# Swapping side chains on a nanobody against a TetR-type protein

The target was an HTH tetR-type domain-containing protein from Streptomyces: MPKKVDHEARRQEISEALWRIASTRGLDGASLRDVAAEAGISLGRLQHYFRTKDEMLVFALRYINRLAADRIRARIEALAEGPTPREVLRACLSGMLPLDDRSRVGLLVGAAYYARAVHDEALRAEAENGIPQLRAFFADQLRLAADRGELPPERATEDEAMLLISTADGLATYVLLGVHDPETALRLLDLQLANLFGVEGMEGADAVGRASSASAAASPGRVPSVLVGDRSASSASVGNGPAPAAERA

The binder began as this nanobody: AVQLQASGGGFVQPGGSLRLSCAASGFTDDIIYMGWFRQAPGKEREFVSAIGLKTGTTYYADSVKGRFTISRDNSKNTVYLQMNSLRAEDTATYYCAAFGITFGIFLVFYSYWGQGTQVTVSS

Here is the predicted structure of the unmutated complex.
Amino acid sequence: MPKKVDHEARRQEISEALWRIASTRGLDGASLRDVAAEAGISLGRLQHYFRTKDEMLVFALRYINRLAADRIRARIEALAEGPTPREVLRACLSGMLPLDDRSRVGLLVGAAYYARAVHDEALRAEAENGIPQLRAFFADQLRLAADRGELPPERATEDEAMLLISTADGLATYVLLGVHDPETALRLLDLQLANLFGVEGMEGADAVGRASSASAAASPGRVPSVLVGDRSASSASVGNGPAPAAERA
Amino acid sequence: AVQLQASGGGFVQPGGSLRLSCAASGFTDDIIYMGWFRQAPGKEREFVSAIGLKTGTTYYADSVKGRFTISRDNSKNTVYLQMNSLRAEDTATYYCAAFGITFGIFLVFYSYWGQGTQVTVSS
């Protein structure tokens, strides 16, 4: 007996076809016709669900981010001892790295979206609120860590939060470009976190850092200003500690 | 957006009990866990307890383990903190918080904070 196909399930199937195109040959020049062919449906049937490539990109990006959010939520809820601010920061930031095929695809779809949004106010409006909210959340975690004595209070700032986000974005871009592998990106992220949370970790790092660290971190290089659309790292853990009394929006 | 309303504070003698409530409203489906923090005058805000809204997993600060119990209602939009064997050092403003993840063009992690409710433990 044929099952009824709901509208949402069809959009998800089309999004998965788009993801297969992204993972094999990129999204530059991919048309609604190309996606329809990959999905095994007519162009007219695809256009019943998405009138434009931009509508399809937005839906596909939202869908992959929903799947990522579900995975991250499950990981956070599995933390046995209650997550510290540092554990939350690391889980979220490592979740911004392309550590598996799905997260890699999400970053590629996100890059295609941002390239188009530069010249399209409606697409840009969809993006406008996320980075400020993420910055505020990371700043909250830094404040909670400072309240616990885990970093200097003067470093618990929105600027430091933005630097962490920017570092994760840059590391992700270089994984996508093949400059370094995912394990190297994680190691460099952990190095930045160790520098930020400093005093207790500095004894070991100081001894090693004097000997070698300058040559290892030579060139962060050309970092595209691409905003990351998919932040589902397979190993990310996210939780929360004390937060300031704040009406942060 | 999520809004949090905390209630149940008051005055109690040492050894007494109070029950705090925190109701979440708005777009609550994205909340991962809700919990309680407290702040005494002149001190930093400290974690008290949290509960995962889907799993029911509970977390407690060492200072309250065995005395406080966090729970949730069937709708998972209200959490309770049962505070037993109260001590003078439990005197603080208690804040409810909710932490979550949402999605759109990218993933966003967020926190929301309620207004405080005063708990005073004195003879």

Residues are numbered sequentially along each chain, without an antibody scheme. All structures and outcomes were computed, with each effect judged by comparing predicted interfaces rather than by experiment.

The site was mostly helical. The nanobody's CDR3 loop ran past target Asn65 to a hydrophobic patch formed by Ile72, Cys92, Leu134 and Phe137. CDR1 and CDR2 met the target around Arg73, Ile76, Glu77 and the loop that follows.

1. The opening round swapped binder Tyr33 to Ile and Ile105 to Leu. Tyr33, in CDR1, had rested on target Ile76, while Ile105, in CDR3, sat among target Val58, Leu61, Tyr113, Glu126 and Ala127. Predicted affinity decreased sharply, and the starting design remained the current lead. No reliable pose emerged, so neither swap could be singled out.

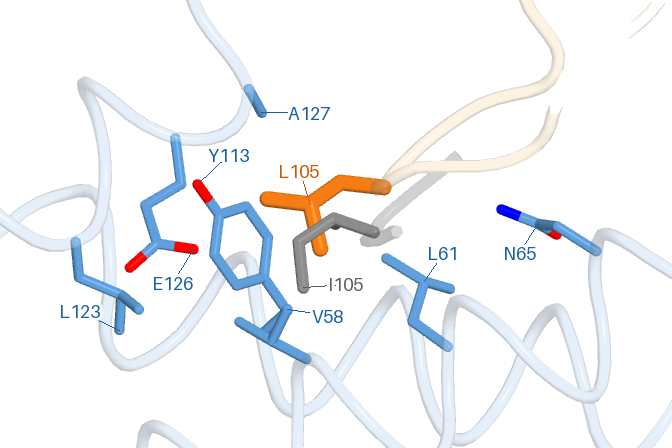
Binder Ile105 to Leu near target Val58, Leu61 and Tyr113, with the old side chain gray, the new one orange and target residues blue. Here and below, any dashes link polar atoms that lie close in one sampled model; the description keeps to bonds found in a majority of the models.

2. Binder Tyr110 to Asp changed a CDR3 residue that only grazed target Phe137. The variant scored far below the current lead and could not be placed with confidence. Perhaps the ring supported the loop's shape, or a charge was unwelcome beside the hydrophobic patch.

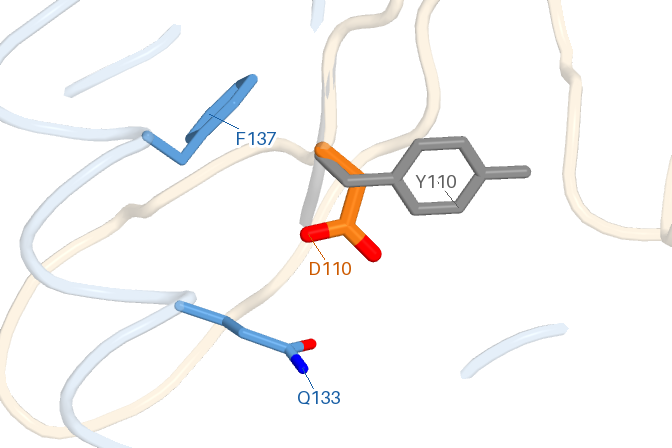
Binder Tyr110 to Asp, laid onto the earlier pose beside target Gln133 and Phe137.

3. Two CDR3 swaps came together, Phe106 to Ser and Tyr112 to Gln. Phe106 had lain against target Ala127 and Gly130, while Tyr112 had no lasting contact. The modelled interaction got much stronger, making this the current lead. In a shifted pose, Ser106 hydrogen-bonded to the backbone of target Ser235, Gln112 found no steady partner, and binder Ile101 lost its backbone hydrogen bond to target Arg73. A small polar residue may have suited position 106, but Ser235 lies in a probably flexible tail, and neither swap was tested alone.

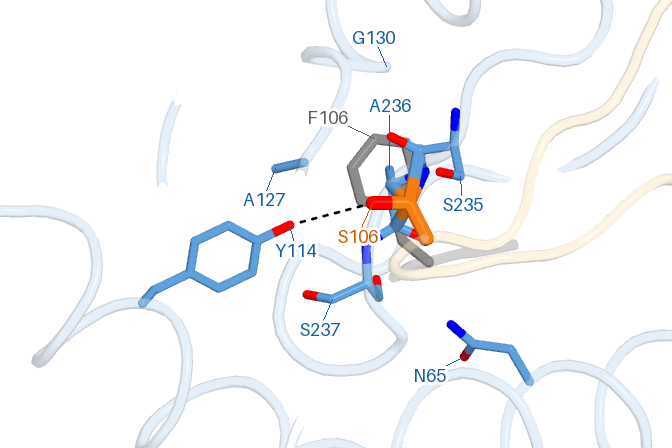
Binder Phe106 to Ser with target Ala127, Gly130 and Ser235.

4. Binder Phe103 to Tyr and Phe109 to Tyr each added a hydroxyl to CDR3. Phe103 had touched target Asn65 and Arg66, and Phe109 sat in the hydrophobic patch. The pair was predicted to impair binding greatly and was dropped. Both rings kept their neighbours as the pose moved, and target Arg73 even gained a salt bridge with binder Asp30 and a hydrogen bond to the backbone of binder Ile101. These contacts did not explain the loss, though burying a hydroxyl at 109 could have been costly.

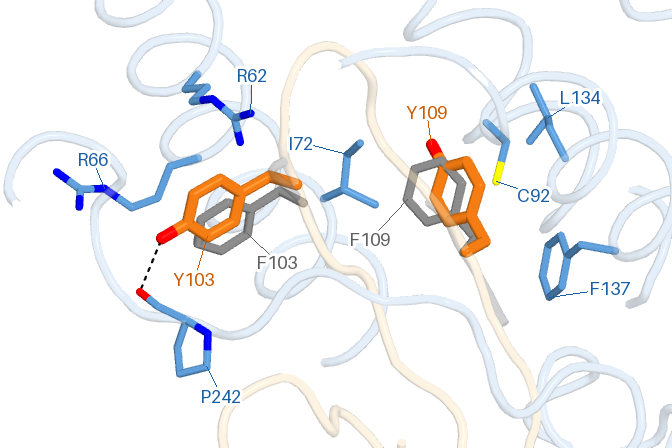
Binder Phe103 to Tyr and Phe109 to Tyr with target Arg66, Ile72, Cys92, Leu134 and Phe137.

5. Binder Tyr33 to Lys replaced the ring lying on target Ile76 and Pro83. This design was predicted to bind far more weakly than the current lead, and its pose was uncertain. A flexible, charged chain was probably a poor substitute for a broad ring on that nonpolar surface.

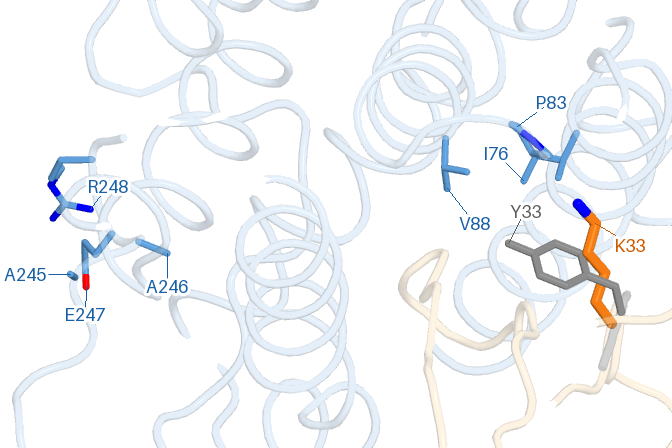
Binder Tyr33 to Lys near target Ile76, Pro83 and Val88.

6. Binder Tyr33 to Glu was paired with Ile105 to Leu. The tyrosine had covered target Ile76 and Pro83, and the isoleucine met target Val58, Tyr113 and Ala127. The modelled interaction got much weaker, with no dependable pose. Since replacing Tyr33 alone had already hurt, losing the ring may have been enough, leaving the effect of Leu105 unknown.

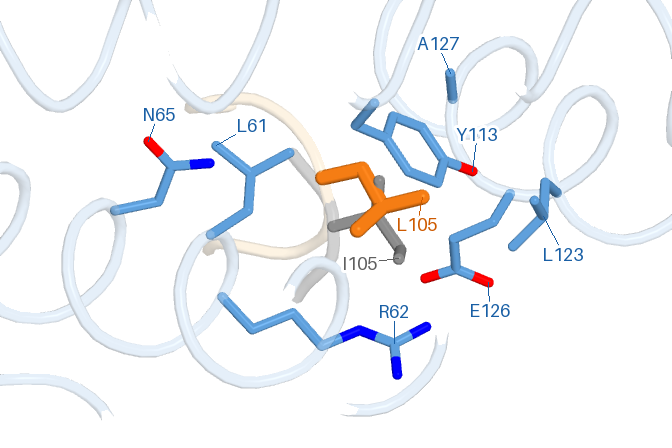
Binder Ile105 to Leu among target Leu61, Asn65, Tyr113 and Ala127.

7. In CDR3, Phe109 to Asp came with Ser111 to Trp. Phe109 had occupied the hydrophobic patch, while Ser111 touched target Phe137 and hydrogen-bonded to target Asp140. Predicted affinity fell steeply, and no trustworthy pose was found. Either a carboxylate among nonpolar residues or a bulky ring replacing a small hydrogen-bond donor could have been responsible.

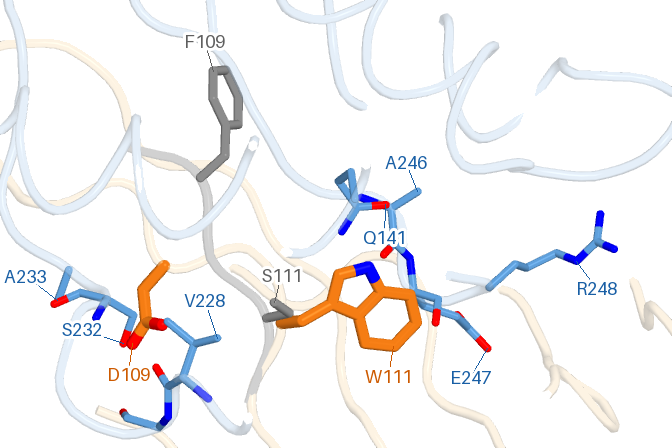
Binder Phe109 to Asp and Ser111 to Trp, laid onto the earlier pose with target Gln141, Val228 and Ser232.

8. Binder Tyr33 to Val was combined with Ser106 to Phe, the starting residue there. Tyr33 had contacted target Ile76 and Pro83, and Ser106 had bonded to target Ser235. The result scored far below the current lead and had no clear placement. Valine is hydrophobic but may have been too short to replace the ring, and the reversal at 106 may also have contributed.

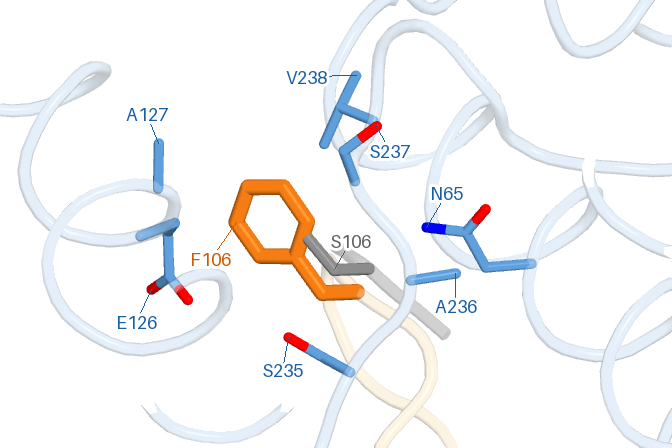
Binder Ser106 to Phe near target Glu126, Ala127 and Ser235.

9. Lys54 to Arg altered a CDR2 residue that only brushed target Glu77. Predicted affinity increased, and the variant became the current lead. With the pose adjusted, Arg54 formed a salt bridge with Glu77 and lay against target Arg73, despite their like charges. Arginine's longer reach and broad charged group probably engaged the glutamate better.

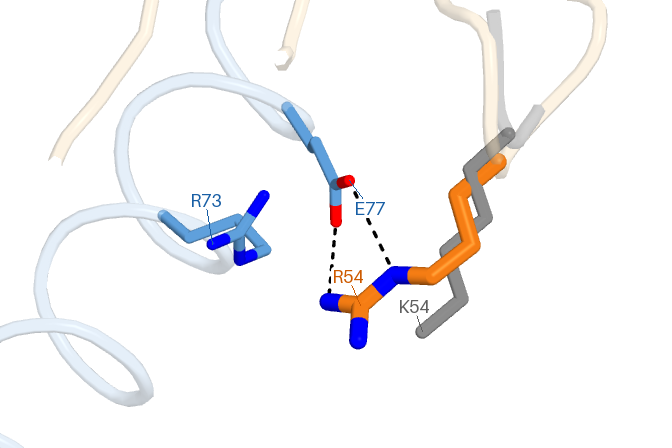
Binder Lys54 to Arg with target Arg73 and Glu77.

10. Binder Leu107 to Asn changed a CDR3 side chain resting on target Ala69. The swap was predicted to impair binding severely. Asn107 hydrogen-bonded to the backbone of target Asn65, but the pose shifted: binder Phe103 left Asn65, and binder Tyr59 lost its hydrogen bond to the backbone of target Leu79. The new polar contact apparently did not repay those losses.

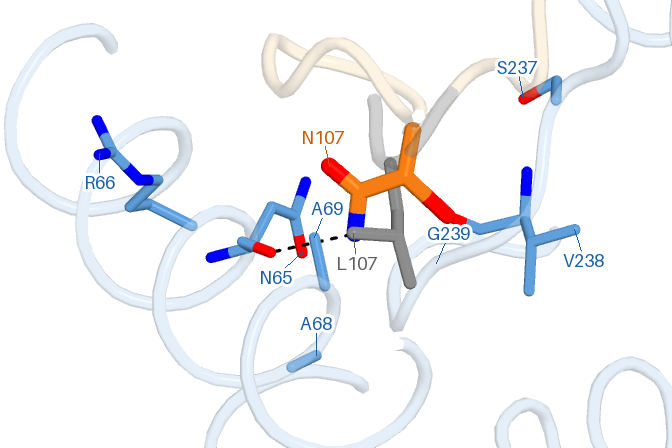
Binder Leu107 to Asn beside target Asn65, Ala68 and Ala69.

11. Binder Ile32 to Leu and Leu107 to Phe kept both positions hydrophobic. Ile32, in CDR1, had touched target Arg73 and Ile76, and Leu107 had touched target Ala69. The design scored far below the current lead. Phe107 reached target Ala68 and Ile72, Leu32 lost Ile76, and binder Tyr33 and Tyr59 gave up contacts with the target loop spanning Leu79 to Pro83. Shape seemed to matter beyond hydrophobicity, though either swap could have moved the binder.

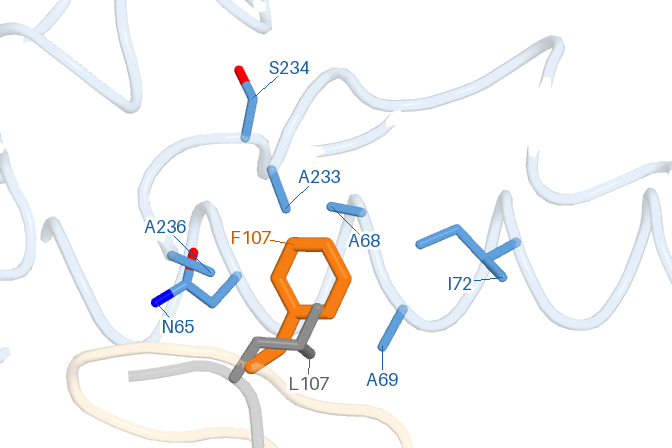
Binder Leu107 to Phe with target Ala68, Ala69 and Ile72.

12. Next came binder Phe103 to Met and Ser111 to Glu. Phe103 had leaned on target Asn65 and Arg66, and Ser111 had hydrogen-bonded to target Asp140. The modelled interaction weakened greatly. In the altered pose, Met103 kept only Asn65, and Glu111 traded Asp140 for a salt bridge with target Arg231. Binder Tyr33 left target Pro83 and picked up Pro224 and Leu227 in the tail. Repulsion from Asp140, loss of the ring at 103, or both may have outweighed the new contacts.

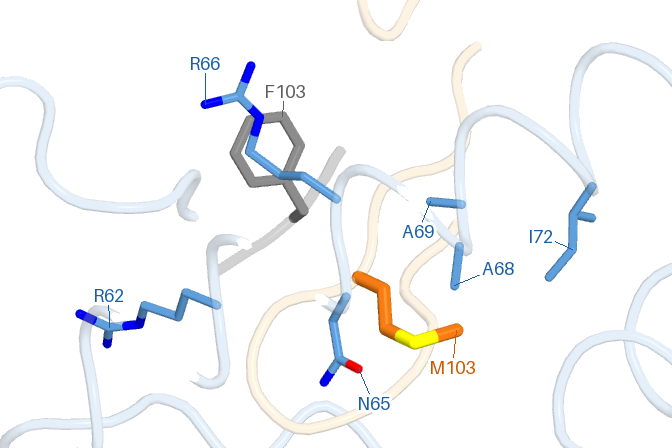
Binder Phe103 to Met near target Asn65, Arg66 and Ala69.

13. This round made two CDR3 swaps, Phe99 to Tyr and Ile105 to Pro. Phe99 had contacted target Ile76, Val88 and Phe137. Ile105 had nestled by target Val58, Leu61 and Tyr113, its backbone hydrogen-bonded to target Asn65. Predicted affinity decreased heavily, leaving no credible pose. Proline lacks a backbone NH and could have distorted the loop, while the hydroxyl at 99 may have faced nonpolar surroundings.

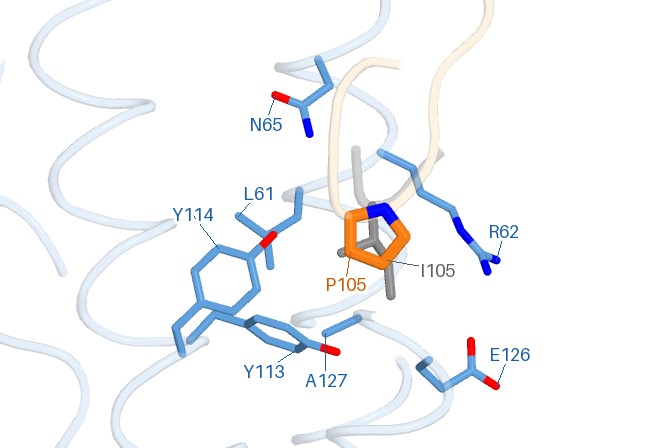
Binder Ile105 to Pro with target Leu61, Asn65 and Tyr113.

14. Binder Gly52 to Phe accompanied Phe103 to Tyr. Gly52, in CDR2, had made no stable contact, while Phe103 lay on target Asn65 and Arg66. The variant was predicted to bind more tightly and became the current lead. Phe52 covered target Ile76, Glu77 and Pro83, and Tyr103 added target Ala69. As the pose shifted, binder Phe99 gained target Leu144, while binder Arg54 and Thr55 stopped touching target Arg73 and Glu77, respectively. Filling empty space at 52 plausibly helped, though neither swap was isolated. The result also pointed to Tyr109 as the likelier problem in round 4.

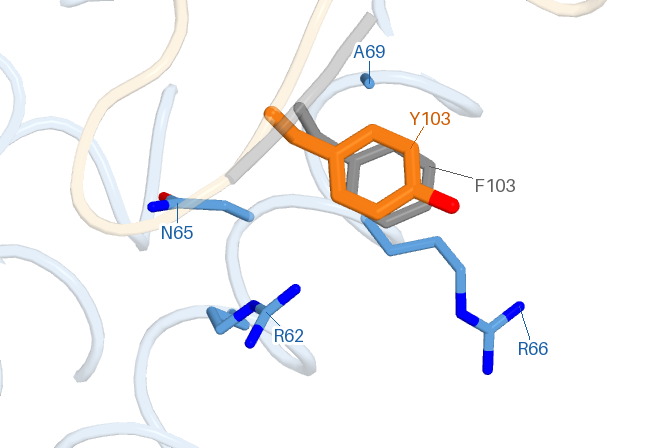
Binder Phe103 to Tyr beside target Arg62, Asn65, Arg66 and Ala69.

The best design carried Gly52 to Phe, Lys54 to Arg, Phe103 to Tyr, Phe106 to Ser and Tyr112 to Gln. It had a confidently modelled interface and was predicted to bind far more tightly than the start.

Its sequence was: AVQLQASGGGFVQPGGSLRLSCAASGFTDDIIYMGWFRQAPGKEREFVSAIFLRTGTTYYADSVKGRFTISRDNSKNTVYLQMNSLRAEDTATYYCAAFGITYGISLVFYSQWGQGTQVTVSS

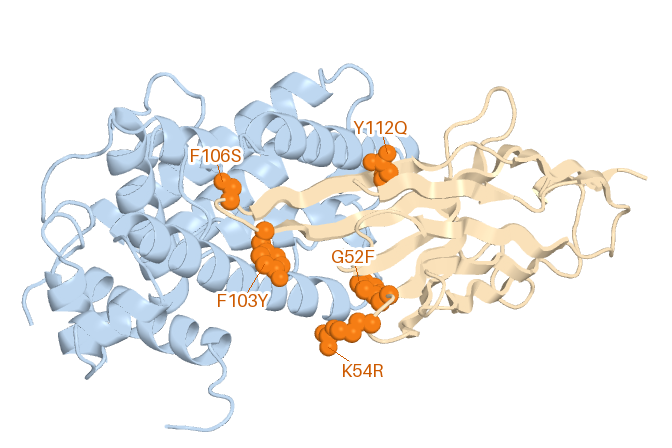
The final complex, with the target pale blue, the binder pale orange and side chains that differ from the start as orange spheres.

Overall, the predictions favored well-fitted hydrophobic contacts. Binder Phe109 occupied the patch around target Ile72 and Phe137, Ile105 met target Val58, Leu61 and Tyr113, and Leu107 rested on target Ala69. Aromatic rings at binder positions 33 and 52 covered target Ile76 and Pro83, with another at 103 along target Asn65 and Arg66.

Around that core, the favored design had Arg54 facing target Glu77, a small hydrogen-bond donor at 111 for target Asp140, and the backbone at 104 and 105 bonded to target Asn65. Ser106 and Gln112 were favored as a pair, although neither held a steady contact in the end.

The predictions argued most directly against Lys at binder position 33, Asn at 107 and Asp at 110. Added polarity at 99 or 109, larger residues at 111 and replacements for Ile32 or Ile105 also looked risky, but that evidence came only from paired swaps.